Interviewer: The target is a SAM-dependent MTase RsmB/NOP-type domain-containing protein from Gemmatimonadota.

Target sequence: MGFAEAPYARDSISISGGTTFTELGAFKKGLFFVQDPAATLVTEYAAVPMDATVADLCAAPGGKSLEFSRTAGTVVASDKSFGRLQRLLANQRRLENTNLLPFVGDARNPAIRPVDVVLIDVPCTGTGTFRRHPDARWRIKISDIAVMSALQKQILRAAASVVKEDGFLIYSTCSLEPEENDAQIDTFLSENPSFVLDPPPEGTVAPELLDAGRLRVLPHRTGTDGAFAARLRRIN

Starting minibinder: MTIYIFYYAKDENGENAWYILEVEVDENGKIIKMGVKVAKKPPKDLDEIFDEEKAKEQKIEDDNEELKKVIEKVKEIIEKN

Predicted structure:
Amino acid sequence: MGFAEAPYARDSISISGGTTFTELGAFKKGLFFVQDPAATLVTEYAAVPMDATVADLCAAPGGKSLEFSRTAGTVVASDKSFGRLQRLLANQRRLENTNLLPFVGDARNPAIRPVDVVLIDVPCTGTGTFRRHPDARWRIKISDIAVMSALQKQILRAAASVVKEDGFLIYSTCSLEPEENDAQIDTFLSENPSFVLDPPPEGTVAPELLDAGRLRVLPHRTGTDGAFAARLRRIN
Amino acid sequence: MTIYIFYYAKDENGENAWYILEVEVDENGKIIKMGVKVAKKPPKDLDEIFDEEKAKEQKIEDDNEELKKVIEKVKEIIEKN
Repeated sequence: MGFAEAPYARDSISISGGTTFTELGAFKKGLFFVQDPAATLVTEYAAVPMDATVADLCAAPGGKSLEFSRTAGTVVASDKSFGRLQRLLANQRRLENTNLLPFVGDARNPAIRPVDVVLIDVPCTGTGTFRRHPDARWRIKISDIAVMSALQKQILRAAASVVKEDGFLIYSTCSLEPEENDAQIDTFLSENPSFVLDPPPEGTVAPELLDAGRLRVLPHRTGTDGAFAARLRRIN
Repeated sequence: MTIYIFYYAKDENGENAWYILEVEVDENGKIIKMGVKVAKKPPKDLDEIFDEEKAKEQKIEDDNEELKKVIEKVKEIIEKN
């Protein structure tokens, strides 16, 4: 087993060889968790302020929430699936994380007051994950994109209502589909003048990963799974 | 380790009320024996974020058999009190 720094992700490592992660002593002690580097790039791009209250409204299996908990004051991690939250809590125990508050909830109607940062890692078709799941590509239909797009619009609209003034809304997917990515953001900004695209400071992520201020991780360029994210700020 | 659930249901008098279900799970995420507690308020950190008015509109999906059993047990606790 060997270790190497993951491409583009500063605090990630790549593990090579045939070792099962659950057999590693460090994994059992909660010193690390398994996550694709593309997901870590989303958390870096989000640039969550120190001590912020963060709501991760599509949180399971919890990798991004756990990353945020290192700098945030409080992370509320919700998912409509109790079972997915059970997996999140197993990760929380191993990492001895104490500022994460798991809550069963539907992102289309979040039962929270406005907070400093809202993350929605929305359900999507997952077309950016075919590198890890090559058999999944022939299950994707045009109707699946339309169903996911409608759901994503509902979640994005609901999440906007729980962002404080001057707070941030982070929309992310693991999809390559324009309907789930840029189209969602473009429509949202046109309909919600209280929000603007507010990319993180220069140097937060490698500039080649940014496309008009939006994070775009493409598997053929990075050797990772794909990812899309947009960082939006509520201005009034 | 605890998962919090907002639960809006009829109380012992037949009137709608809300409760916070505190479901304690073990290191593998499994609900522990006697790990379900019914409270009227969430813990302080969650209470500062929680919105009771929006919570009344939440619908708990019961497509998880373990969760269904938790809800059935909670109804018994509420009806006894």

Designer: All the structures and binding effects discussed here come from prediction, not from laboratory measurement.

Interviewer: The first step changes the binder with F50Y. What happens?

Designer: Computed binding goes down. Binder F50 sits in a loop, packing against target F103 while hydrogen bonding to the backbone-facing segment at target R113. Tyrosine keeps the ring but adds a hydroxyl, which may be hard to accommodate there. The variant cannot be placed reliably, so that is only an inference.

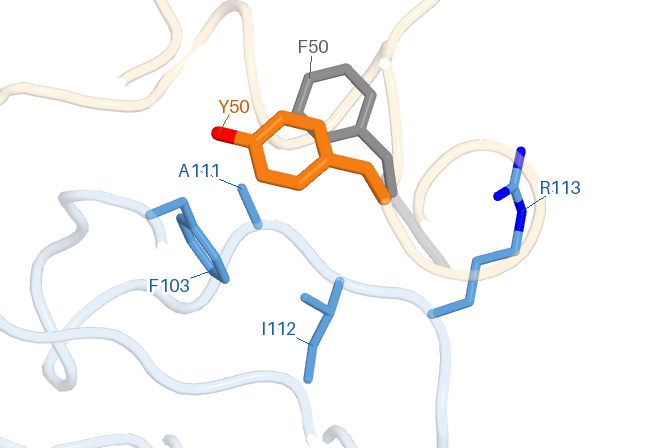
F50Y near target F103, A111, I112 and R113, with the old side chain gray, the new one orange and target residues blue. Each close-up shows one of several predicted models, with close polar atoms joined by dashes; the text counts only contacts that most of the models share.

Interviewer: What about I5R, in the binder's first strand?

Designer: It is a poorer predicted binder. I5 rests against target F82 and V104, both hydrophobic. Arginine brings a long, charged side chain that probably suits them badly, and no dependable binding arrangement emerges.

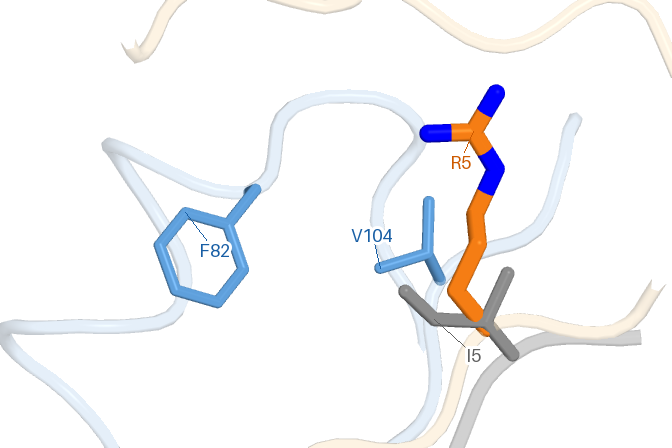
I5R beside target F82 and V104.

Interviewer: And M1E together with E27V?

Designer: The pair is expected to reduce affinity. Binder M1 lies against target L89, Q92 and R93, and binder loop residue E27 also meets R93. One change puts a charge beside a leucine, while the other removes an acid beside an arginine. Either could matter, and the variant's position is too uncertain to tell.

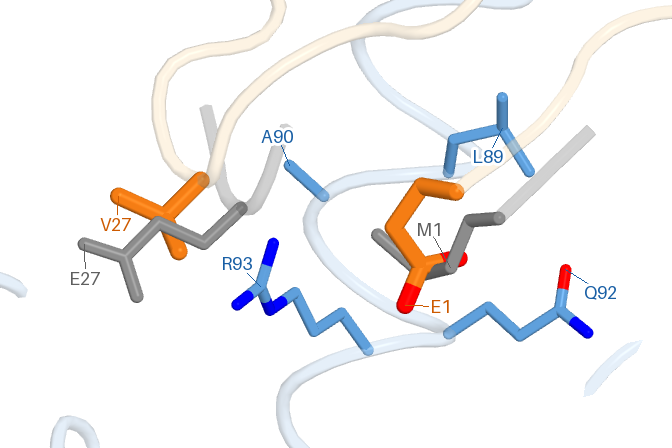
M1E and E27V with target L89, A90, Q92 and R93.

Interviewer: How does I3D fare?

Designer: Computed binding falls. From the first strand, binder I3 nestles against F82, L85, Q86 and L89 on a target helix. Aspartate would lose that largely hydrophobic packing and pay to shed water from its charge, which plausibly explains why the variant finds no clear placement.

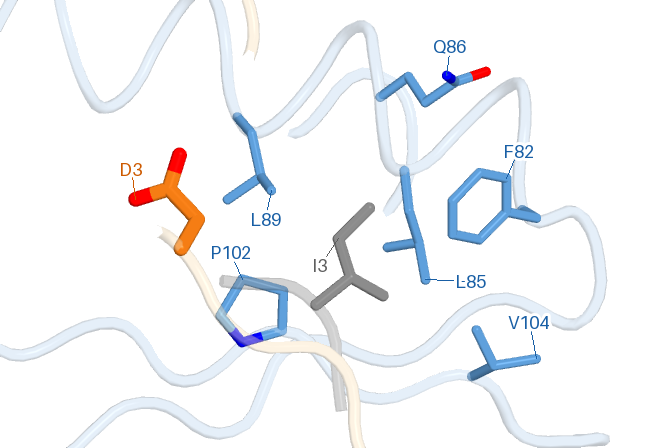
I3D laid onto the baseline pose, with target F82, L85, Q86, L89, P102 and V104.

Interviewer: What does D47E do in the binder's first helix?

Designer: It makes a poorer predicted binder. D47 only grazes target R113, and glutamate keeps the charge while adding a methylene. Even so, the modelled complex becomes uncertain. The contacts don't explain this one.

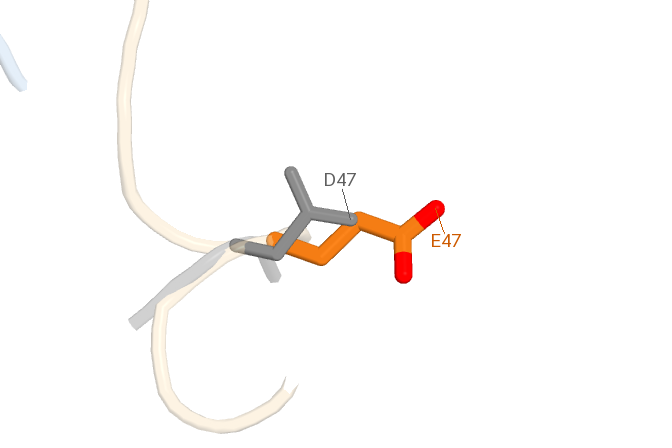
D47E, with no target residue close enough to be drawn.

Interviewer: Next is Q58N, in a binder loop.

Designer: Computed binding stays about the same. Q58 hydrogen bonds to the backbone of target D106 and N109 and packs against A111. The shorter asparagine only brushes those residues and G105, which suggests the glutamine's bonds contribute little overall. The baseline keeps Q58.

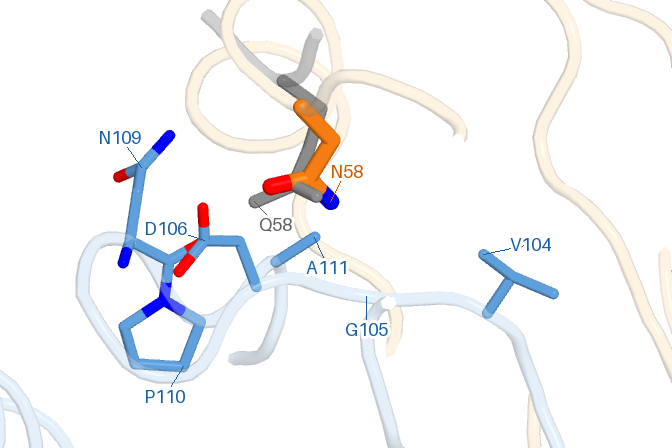
Q58N beside target V104, G105, D106, N109, P110 and A111.

Interviewer: Suppose Y4L and Q58F come together?

Designer: They are expected to reduce affinity sharply. Binder Y4 pairs its backbone with target P102 and V104, joining the binder's first strand to a target strand. Leucine could still make those bonds but lacks the ring, while phenylalanine at 58 gives up the amide facing the target loop. No reliable pose remains, and this step cannot separate the two changes.

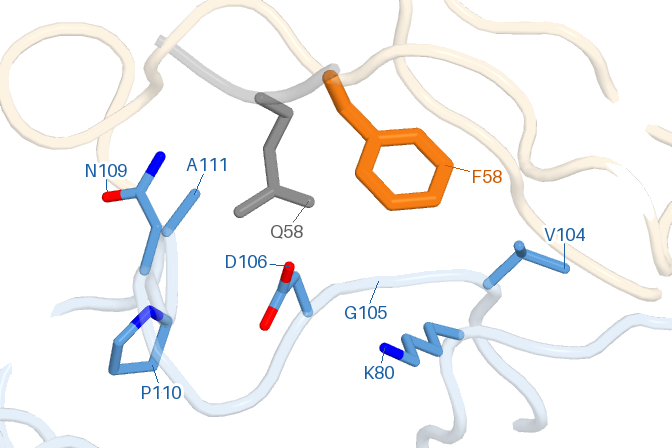
Q58F with target K80, V104, G105, D106, N109, P110 and A111.

Interviewer: And V25D with E27D?

Designer: That variant is a poorer predicted binder. Binder V25, in the second strand, packs against target L89, and binder E27 reaches target R93. A charge against the leucine seems unfavorable, but the shorter acid at 27 could contribute too. Where the variant sits is unresolved.

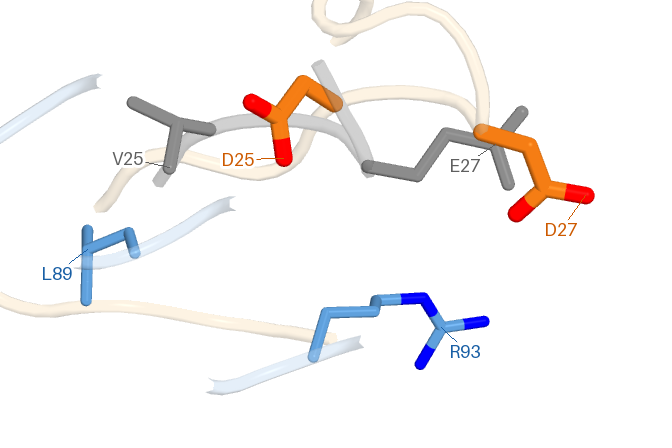
V25D and E27D laid onto the baseline pose, with target L89 and R93.

Interviewer: What comes of the loop change K41E?

Designer: Computed binding drops steeply, and the variant has no convincing docking position. Binder K41 has no lasting contact with the target, so contacts offer no explanation. Reversing the charge might disturb the binder's own structure, but that is conjecture.

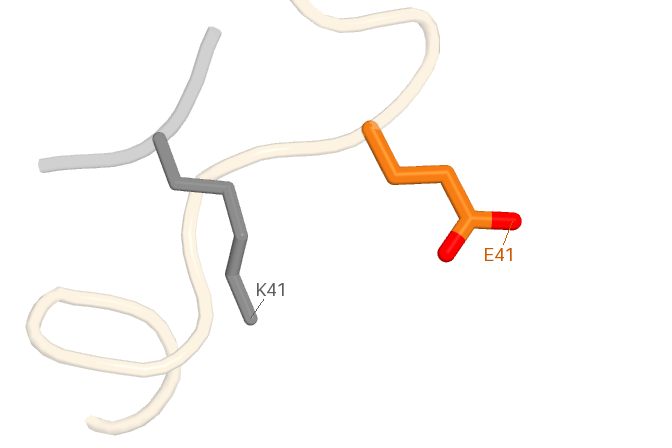
K41E laid onto the baseline pose, with no target residue near enough to show.

Interviewer: How about I49P, in the first helix?

Designer: It is a much poorer predicted binder. I49 packs against target V76 and I112, and its backbone hydrogen bonds with that of target R113. Proline has no backbone NH, tends to distort helices and cannot reach as far as isoleucine. Both packing and backbone geometry may suffer, though the new arrangement is uncertain.

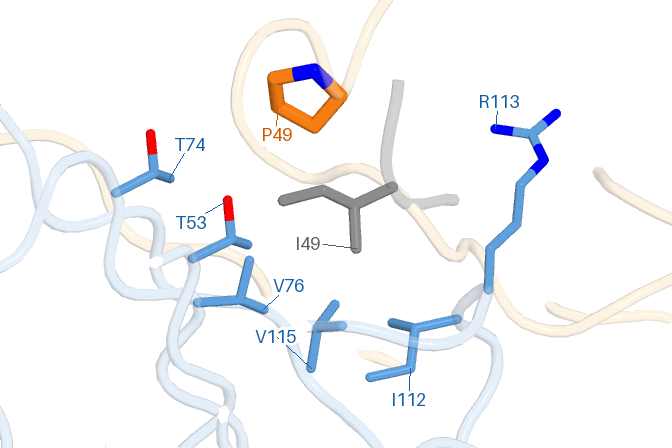
I49P laid onto the baseline pose, with target T53, T74, V76, I112, R113 and V115.

Interviewer: Back at binder position 58, what does Q58R give?

Designer: It is expected to reduce affinity, and it leaves no trustworthy pose. Arginine replaces the neutral amide that meets target D106, N109 and A111. Since asparagine is tolerated with only light contact, the added charge or reach seems a likelier problem than lost hydrogen bonds. Having an aspartate nearby is apparently not enough.

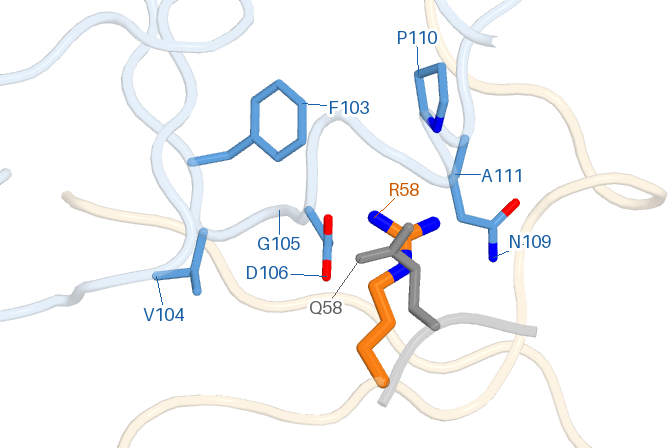
Q58R with target F103, V104, G105, D106, N109, P110 and A111.

Interviewer: What about M1F combined with I49E?

Designer: Computed binding goes down a long way. Phenylalanine sets a rigid ring where the flexible binder M1 meets target L89, Q92 and R93. Glutamate puts a charge where binder I49 meets target V76 and I112. The latter looks more disruptive chemically, but neither change is isolated and the complex is poorly defined.

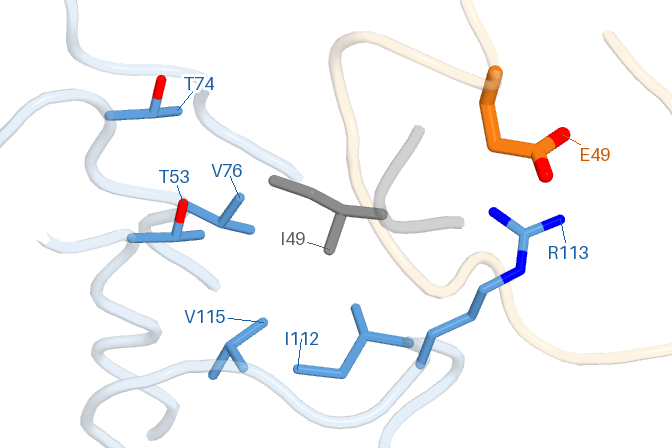
I49E laid onto the baseline pose, with target T53, T74, V76, I112, R113 and V115.

Interviewer: And I49D on its own?

Designer: It too is a far poorer predicted binder, without a settled placement. Aspartate keeps the backbone NH that proline lacks, yet does badly as well. What every replacement at 49 gives up is isoleucine's hydrophobic fit against target V76 and I112, so that fit probably matters.

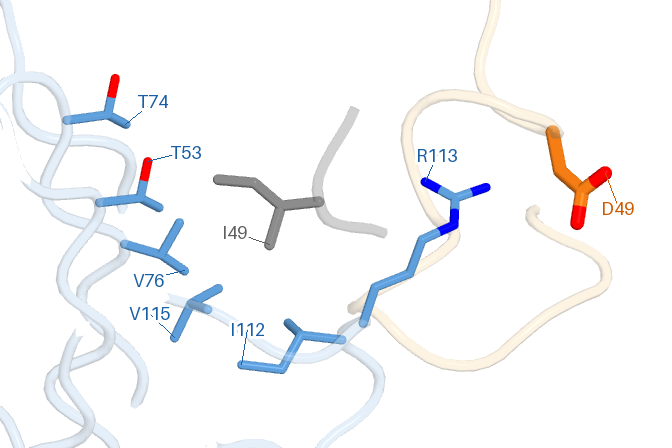
I49D laid onto the baseline pose, with target T53, T74, V76, I112, R113 and V115.

Interviewer: The next step pairs T2K with N16D.

Designer: Computed binding goes up, and both changes join the baseline. Binder position 2, in the first strand, only skims target L89 and P102 as either threonine or lysine. Position 16, in the second strand, makes no persistent target contact before or after. The contacts don't account for the gain, and neither change can take the credit alone.

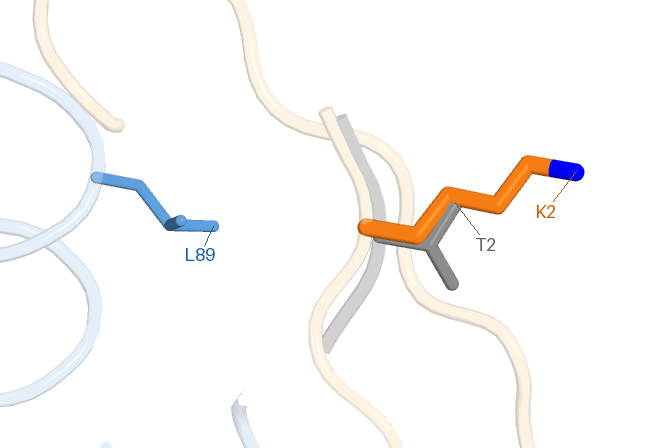
T2K near target L89.

Interviewer: On that baseline, what does Q58F do by itself?

Designer: It is expected to enhance affinity greatly, and it is carried forward. Here binder Q58 hydrogen bonds to the backbone of target N109 and packs against A111. F58 instead packs against D106 and N109. A broad, uncharged ring may cover this loop better than either amide or arginine does.

The interface also shifts. Binder E27 gains a backbone-to-backbone bond with target N91, binder I60 packs against target G105, and binder N64 bonds to the backbone of target K80. Meanwhile binder E57 and E66 lose their bonds to target N109 and Q86, respectively, and binder L67 leaves target F82. The benefit may therefore extend beyond the ring itself.

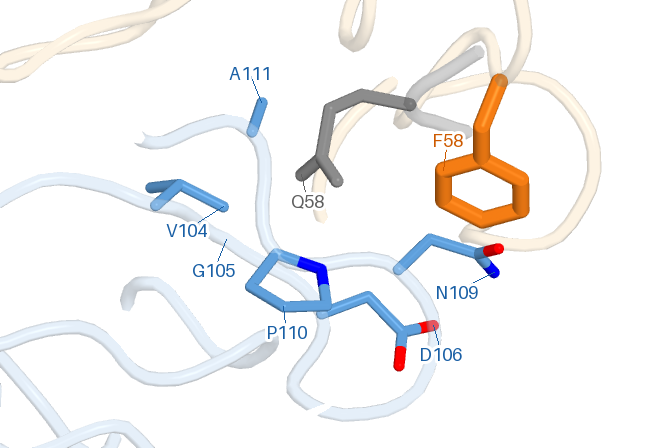
Q58F with target V104, G105, D106, N109, P110 and A111.

Interviewer: What about E66A, in the binder's third helix?

Designer: Computed binding falls heavily. In this baseline, E66 packs against target S81 and hydrogen bonds both to it and to the backbone of G83. Alanine is too short and nonpolar to do the same, and keeps no regular contact.

Binder M1 also moves from target P102 to R93, and binder L67 regains target F82. Binder I3 loses target Q86, and binder Y4 loses its backbone bond to target P102. The glutamate seems to help hold the wider interface in position.

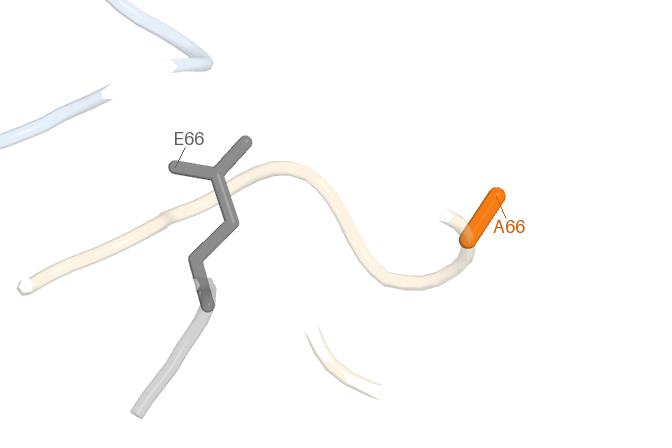
E66A, with the old binder laid onto the new pose and no target residue close enough to draw.

Interviewer: And Y4L together with K30N?

Designer: That is a much poorer predicted binder, with no credible pose. Besides its backbone pairing, binder Y4 now packs against target F103, whereas binder loop residue K30 hardly reaches target Q86. Y4L appears in both this pair and the earlier unfavorable pair with Q58F, so losing the aromatic ring is the likelier cause. It is never tried alone, however.

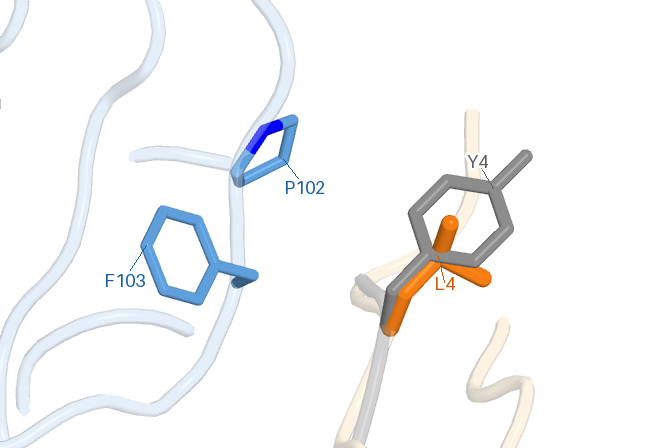
Y4L beside target P102 and F103.

Interviewer: What happens with N64Q, in a binder loop?

Designer: It is expected to reduce affinity substantially. N64 hydrogen bonds to the backbone of target K80, while the longer glutamine bonds to the backbone of G83 instead. Binder F58 slides from target N109 toward V104 and G105, binder M1 trades target P102 for R93, and binder E27 loses its bond with target N91. The amide's length apparently helps set how the binder sits.

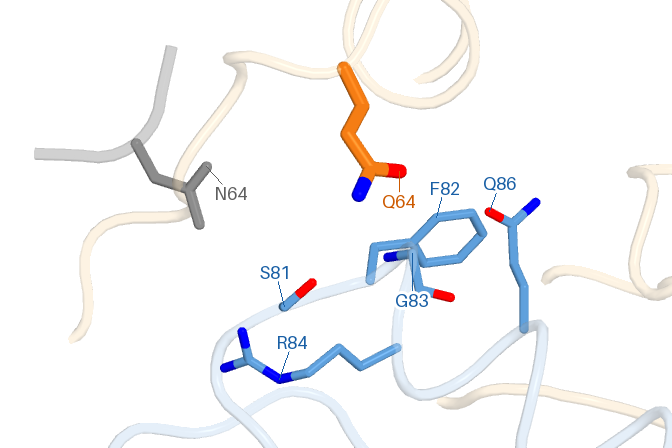
N64Q, with the old binder laid onto the new pose, near target S81, F82, G83, R84 and Q86.

Interviewer: Which design comes out best overall?

Designer: The one carrying T2K, N16D and Q58F. It is a far better predicted binder than the starting design, and its interface is modelled with confidence.

Its sequence: MKIYIFYYAKDENGEDAWYILEVEVDENGKIIKMGVKVAKKPPKDLDEIFDEEKAKEFKIEDDNEELKKVIEKVKEIIEKN

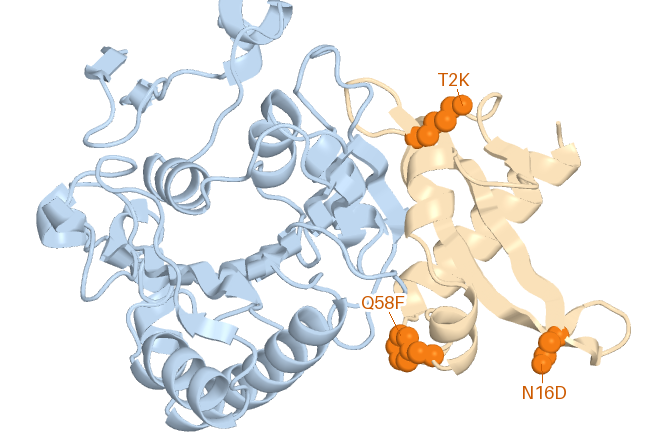
The whole final complex, with the target pale blue, the binder pale orange and the side chains that differ from the start as orange spheres.

Interviewer: What does this target want from a binder?

Designer: The predictions favor hydrophobic side chains on the helix bearing target F82, L85 and L89, supplied by binder I3 and I5 with support from V23 and V25. They favor backbone pairing of binder Y4 with target P102 and V104, and probably its ring against F103. Binder I49 should stay hydrophobic against target V76 and I112, with phenylalanine at binder 50 beside it and backbone bonds running along target A111 to R113.

They also favor phenylalanine at binder 58 against target D106 and N109, at least alongside K2 and D16. Near target K80 to G83, they prefer the polar groups and reach of binder N64 and E66.

They disfavor charges at binder 3, 5 and 49, proline at 49, tyrosine at 50, arginine at 58, glutamine at 64 and alanine at 66. Binder K41 and D47 are also best kept, since replacing either with glutamate lowers computed binding despite little or no direct contact in the starting design.